# Substitutions in a minibinder against Tctex-1

Target, Tctex-1: MSAATKGSSTEKVYKHLKAAVDLAIGNGEYHHGLLPELHTNIVSYAMKKLAAMRASATKAIVTCTIVQNTGAGFHIGNATRWDESADSMVTYKFTNAALTIIVTAYLVSC

Starting binder: DSLLKLAKKALAAMLRAFLKASSDDDDDDDDGFRVVRASARQVSKNEASATAEFEGGGRRVYLSTTILSN

Predicted complex (target, then binder):
């Protein structure tokens, strides 16, 4: 039982990010004009879960980008320079007809 | 070395990545994106957040970074 926890914390983080977005959107309805509330709900959930799982010697950083889709493509770089010293970086992207959401979590040892 | 400073730094990095991705579309340097609002605050002793809202190309973009520390 001990030491077998080499399982990727990246997978756990990914599940938390996915859950944060899924729960925030999960009732399936498009809500024009509610982007600030949606954004807050995603970040709050993700930070709560990451706070519960991170080691005491690390910091957790959550970034969230929400772009309203207009039918035109939107591209955002999936690599950032912030995490050059980070232990891990995990990104979850959600897209539907109305919006695109990109949530990234960084675990940084300092 | 405050969490607020770190949150602003992280937001600046995300902003640079966003602007770089936008300019790779062969658009001119003047792409029309405008900062609508930017703010940062210390949420608690162990949490700081920085947020920016952009408008351009007929769309709105919300960008934020929240840092939780020990």
């Amino acid at each position: 039982m001990s030491a077998a926890t080499k399982g990727s914390s990246t997978e756990k983080v990914y599940k938390h990010l996915k859950a944060a977005v899924d729960l925030a959107i999960g009732n399936g309805e498009y809500h024009h004009g509610l982007l600030p509330e949606l954004h807050t709900n995603i970040v709050s959930y993700a930070m709560k879960k990451l706070a519960a799982m991170r080691a005491s010697a690390t910091k957790a950083i959550v970034t969230c980008t929400i772009v309203q889709n207009t039918g035109a493509g939107f591209h955002i770089g999936n690599a950032t320079r912030w995490d050059e010293s980070a232990d891990s970086m995990v990104t979850y992207k959600f897209t539907n007809a109305a919006l695109t959401i990109i949530v990234t979590a960084y675990l940084v040892s300092c | 070395d405050s969490l607020l400073k770190l949150a602003k730094k992280a937001l600046a990095a995300m902003l640079r990545a966003f602007l770089k991705a936008s300019s790779d579309d062969d658009d001119d340097d003047d792409d029309g994106f405008r900062v609508v609002r930017a703010s940062a605050r210390q949420v608690s002793k162990n949490e700081a957040s920085a947020t920016a809202e952009f408008e351009g190309g007929g769309r709105r973009v919300y960008l934020s970074t929240t840092i939780l520390s020990n």

All structures and effects on binding described here are computed predictions, not measurements.

## Strand 3 and helix 1 of the binder

The first mutant carries R60K and T65F, both in binder strand 3, and is a poorer predicted binder than the starting design. Originally, R60 forms a backbone hydrogen bond with target Q68, and binder T65 rests against target T63. The mutant cannot be placed reliably on the target, so its contacts offer no explanation. The starting design remains the parent sequence.

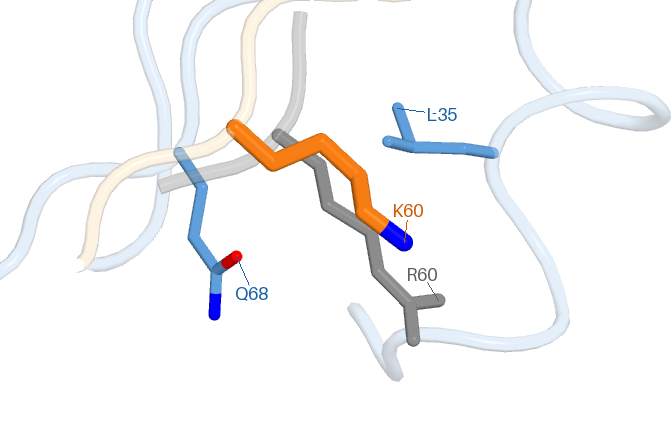
R60K beside target L35 and Q68, with the old side chain gray, the new one orange and target residues blue. The close-ups each come from a single predicted structure, whose polar contacts are dashed; the discussion ignores those that don't recur across predictions.

A10L and S22A, both in helix 1, give a predicted gain. A10 touches only target W82, whereas the longer leucine also reaches target I61. Position 22 has no consistent contact with the target either way. The added hydrophobic packing may contribute, although the two substitutions are not tested separately. Both enter the parent sequence.

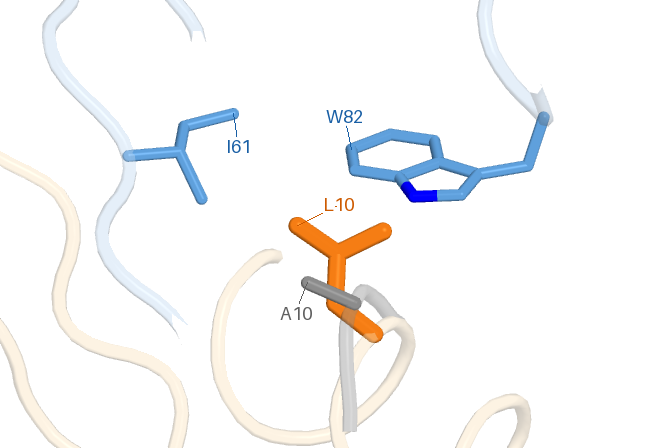
A10L with target I61 and W82.

With G57K in the loop before strand 3 and Y62I in the strand itself, predicted affinity is higher. Isoleucine keeps the tyrosine's contacts with target L35 and P36 and its backbone bond to target I66, and also meets target H39. K57 only grazes target T70 and F74. Nearby, binder R59 gains contact with target V67 and a hydrogen bond to target T70, while binder R60 reaches target L35. A compact aliphatic residue may let this stretch settle closer to the target. Both substitutions are kept.

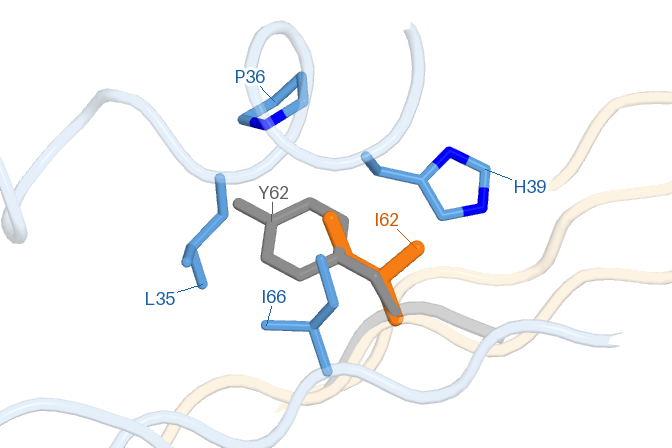
Y62I with target L35, P36, H39 and I66.

Combining G58L in the same loop with S64T in the middle of strand 3 produces a large predicted loss. Threonine keeps the backbone bond to target C64 and still lies against target H39, but the serine's hydrogen bond to that histidine disappears. L58 gains contact with target A72 and a backbone hydrogen bond to target T70, while the hydrogen bond from binder R59 moves from T70 to the backbone of target G73. The extra methyl at position 64 may misdirect the hydroxyl, or the loop may need glycine's flexibility. Neither substitution is retained.

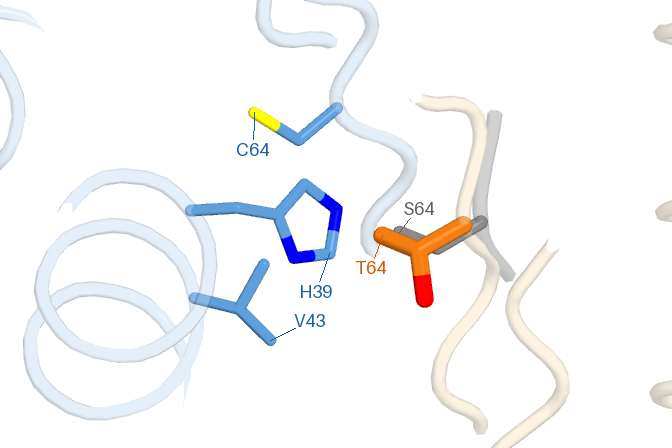
S64T with target H39, V43 and C64.

## Strand 3 beside target L35 and H39

R60Y and S69Q, near opposite ends of strand 3, leave predicted affinity about unchanged. Like arginine, tyrosine lies against target L35 and pairs with the backbone of target Q68, to which it adds a further hydrogen bond. Glutamine at 69 touches target K59 just as serine does. The new side chains appear to do much the same jobs as the old, and the parent sequence stands.

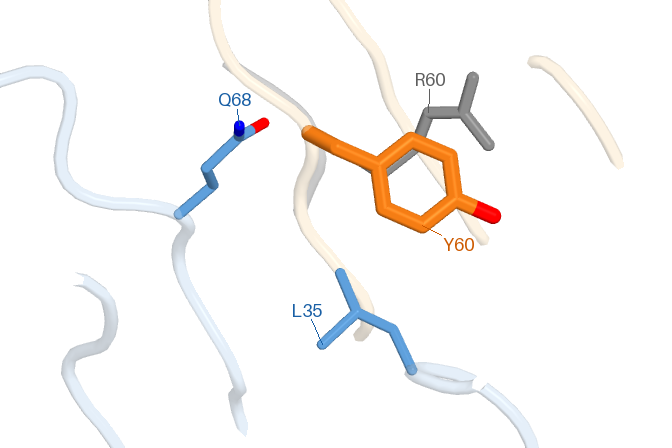
R60Y with target L35 and Q68.

The modelled interaction gets stronger with the strand substitutions R60Q and L63M. Q60 preserves the contact with target L35 and the pairing with target Q68, and adds a hydrogen bond there. M63 only skims target C64 and T65, where leucine sat against the threonine, and binder S64 loses its packing against target H39 while keeping the hydrogen bond. These contacts do not readily explain the gain, since Y60 also adds a bond to Q68 in a mutant that is no better. Both substitutions are carried forward.

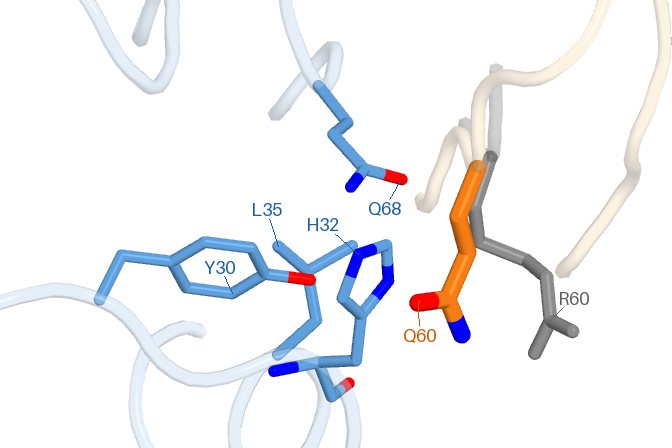
R60Q with target Y30, H32, L35 and Q68.

A mutant with L10M in helix 1 and S64W in strand 3 is a far poorer predicted binder. It sits differently on the target: position 10 moves from target I61 to target T63 and W82, and position 64 pairs with the backbone of target I66 instead of C64. The tryptophan lies against target L35, P36 and H39, and a backbone hydrogen bond to H39 replaces the serine's side-chain bond. The indole plausibly cannot fit the serine's site and pushes the strand out of register, though L10M may share the blame. Both are discarded.

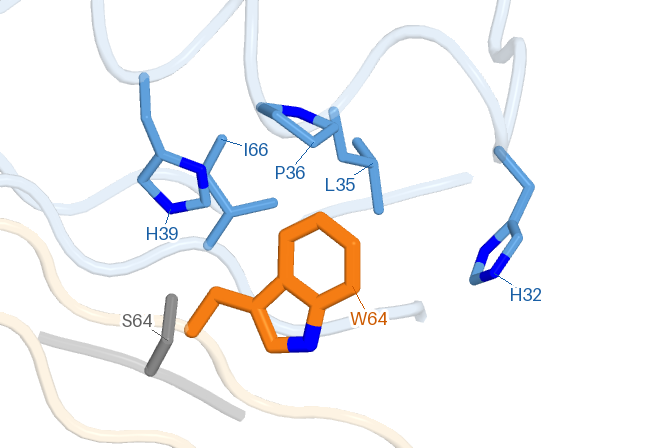
S64W with target H32, L35, P36, H39 and I66, the old binder superimposed on the new pose.

## The binder's C-terminal end and target M47

L68F and N70Q, at the end of strand 3, bring neither a predicted gain nor a loss. Phenylalanine keeps the leucine's contacts with target M47 and A51 and the backbone bond to target A60, but loses target R54. Q70 pairs with the backbone of target T58, which N70 only brushes. Elsewhere, binder L10 and F33 gain contact with target W82 and F74, respectively. Extra contacts thus need not improve a design, and the mutant is not adopted.

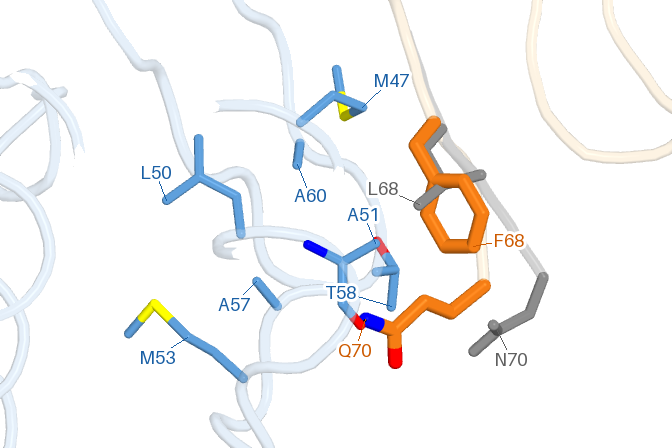
L68F and N70Q with target M47, L50, A51, M53, A57, T58 and A60.

Predicted affinity holds level with L10N in helix 1 and T66I in strand 3. The polar asparagine gives up target I61 and makes only glancing contact with target T63. Isoleucine at 66 keeps target M47 and the backbone bond to target V62 and also reaches target V43, while binder S64 regains packing against target H39. Better hydrophobic burial at 66 may offset a loss at 10, or both positions may simply be tolerant. The parent sequence is unchanged.

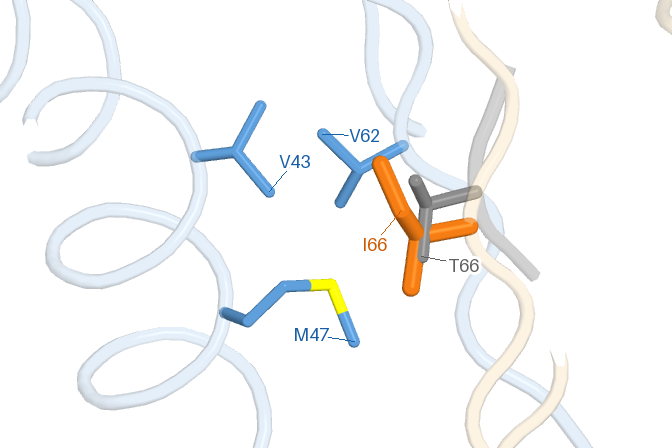
T66I with target V43, M47 and V62.

The aromatic substitutions K57W and L68Y make no clear difference to the modelled interaction. In the loop, tryptophan has the same marginal contact with target T70 as lysine. Tyrosine at 68 reproduces the leucine's contacts with target M47, A51 and R54 and its backbone bond to target A60. This site seems to have room for a ring without rewarding one, and neither substitution is kept.

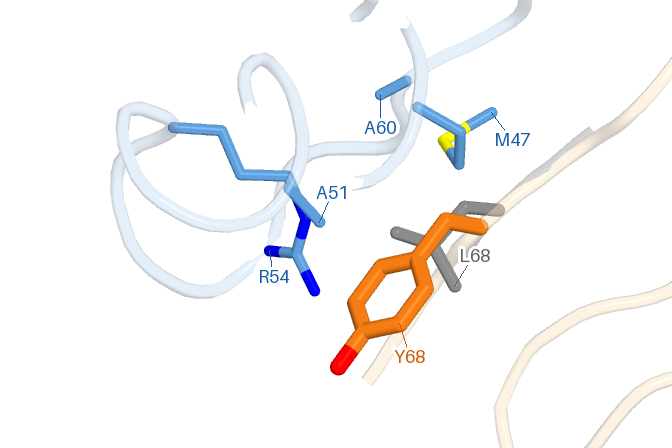
L68Y with target M47, A51, R54 and A60.

## The start of strand 3 and target Q68

The next mutant combines D1S and D26G in loops with R59Q and Q60R in strand 3, and it is a better predicted binder. Neither loop position engages the target consistently, before or after. R59 touches target Q68, T70 and F74 and hydrogen-bonds to T70, whereas Q59 lies against target V67 and F74 without that bond. The restored R60 keeps target L35 and the backbone pairing with Q68 but loses the glutamine's additional hydrogen bond. The contacts give no clear reason for the gain, and removing two negative charges could also play a part. All four substitutions join the parent sequence.

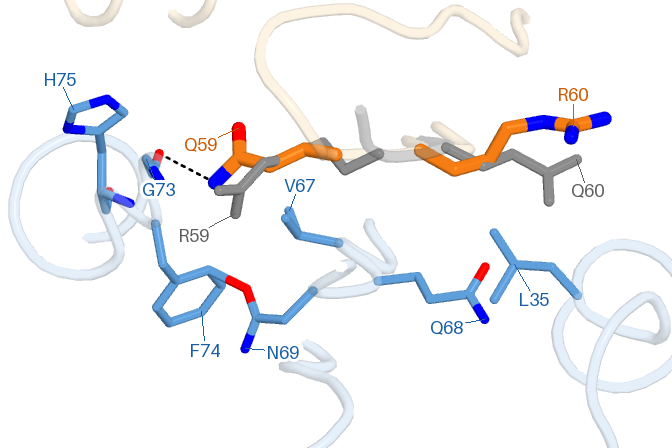
R59Q and Q60R with target L35, V67, Q68, N69, G73, F74 and H75.

F18L in helix 1 together with R60N weakens the modelled interaction. Leucine at 18 touches target I76 in place of the phenylalanine's partner, target A79. N60 keeps the backbone pairing with target Q68 and adds a side-chain hydrogen bond to it, but no longer reaches target L35. Arginine, glutamine and tyrosine can all make that contact, so asparagine may be too short, although losing the ring at 18 is an equally possible cause. The mutant is dropped.

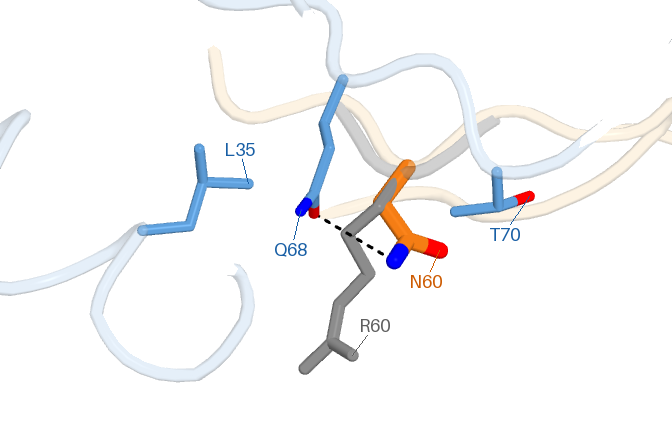
R60N with target L35, Q68 and T70.

## Helix 1 near target W82, and side chains along strand 3

M14L in helix 1 and M63Q in strand 3 yield a predicted binder on a par with the parent sequence. Leucine retains target T63 but loses the methionine's contact with target W82. Glutamine rests against target T65 and hydrogen-bonds to it, where M63 makes only faint contact. A polar partner suits that threonine and might balance the lost aromatic contact. Neither substitution is taken forward.

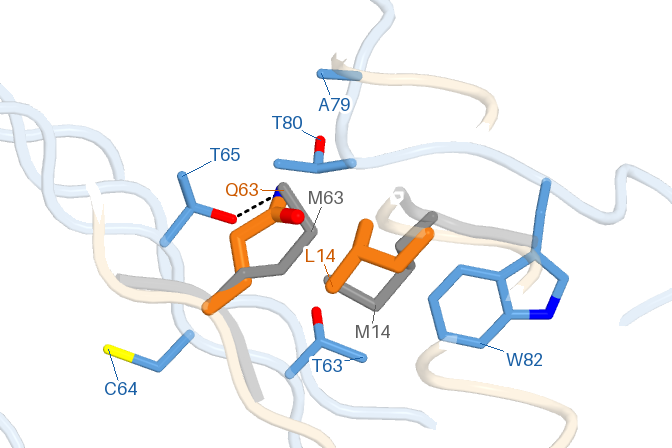
M14L and M63Q with target T63, C64, T65, A79, T80 and W82.

With A17Y in the helix and L68A in the strand, predicted affinity is about the same. Tyrosine reaches target W82 from a position that had no consistent contact. Alanine at 68 loses target M47 and A51 but keeps the backbone bond to target A60. Binder L3, Q59 and T66 also pick up target K59, I76 and V43, respectively. These additions may compensate, or the backbone at 68 may matter more than its side chain. The parent sequence stays.

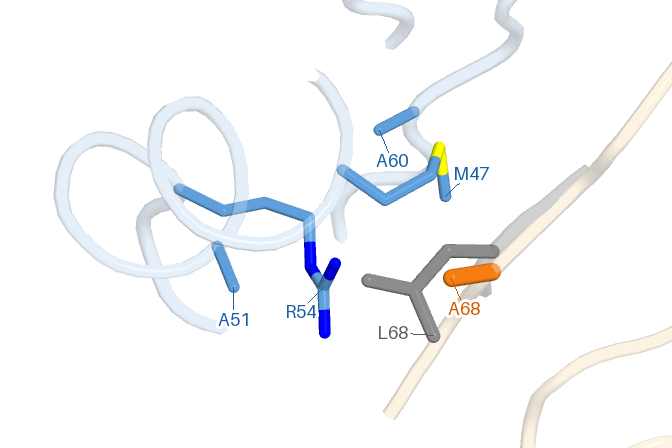
L68A with target M47, A51, R54 and A60.

The strand substitutions Q59E and T65V are essentially neutral for predicted binding. Glutamate keeps target V67 but loses target F74. Valine only skims target I61, V62 and T63, whereas the threonine it replaces sits against T63. Modest loosening at these sites appears tolerable, but neither substitution is adopted.

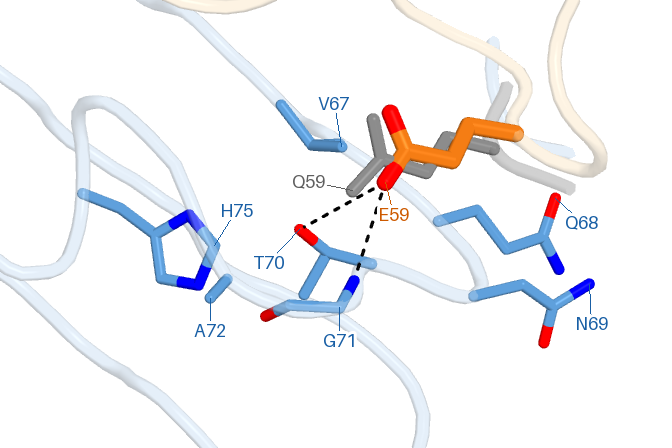
Q59E with target V67, Q68, N69, T70, G71, A72 and H75.

A21E in helix 1 and D27E in a loop leave the modelled interaction much as it is. E21 just brushes target A79, where alanine has no consistent contact, and position 27 does not steadily engage the target with either acid. Both seem too peripheral to matter, and the parent sequence is retained.

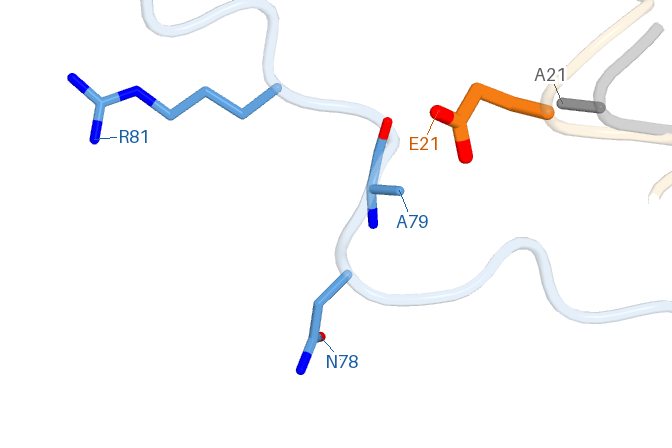
A21E with target N78, A79 and R81.

## The whole interface

The best design carries D1S, A10L, S22A, D26G, G57K, R59Q, Y62I and L63M. It is a far better predicted binder than the starting design, and its interface is modelled with confidence.

Its sequence is: SSLLKLAKKLLAAMLRAFLKAASDDGDDDDDGFRVVRASARQVSKNEASATAEFEGKGQRVIMSTTILSN

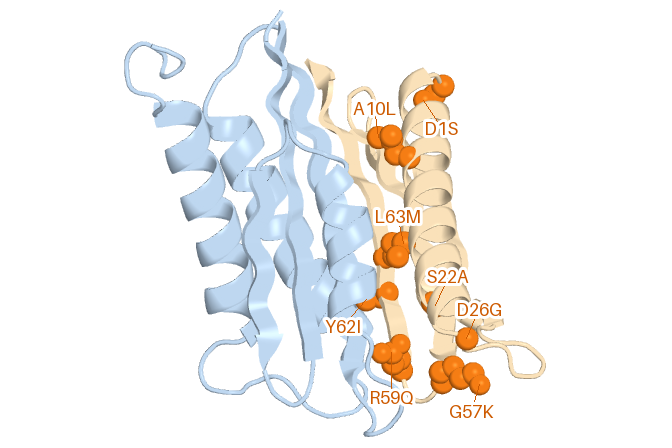
The final complex, with the target pale blue, the binder pale orange and side chains that differ from the start as orange spheres.

The predictions favor a binder strand that extends the target's sheet, with the backbones of binder positions 58, 60, 62, 64, 66, 68 and 70 paired to target T70, Q68, I66, C64, V62, A60 and T58. Because substitutions come in groups, side-chain preferences are inferences. They point to a residue long enough to reach target L35 at 60, a compact hydrophobic one such as isoleucine at 62, and serine at 64 to hydrogen-bond with target H39. Facing target M47, position 66 accepts threonine or isoleucine, and 68 accepts sizes from alanine to tyrosine. In helix 1, hydrophobic L10, M14 and F18 cover target I61, T63, W82 and A79, with some latitude at 10 and 14.

The predictions most strongly disfavor enlarging position 64, a feature of both large losses. R60K with T65F, and F18L with R60N, are also best avoided, and glycine is the safer choice at 58.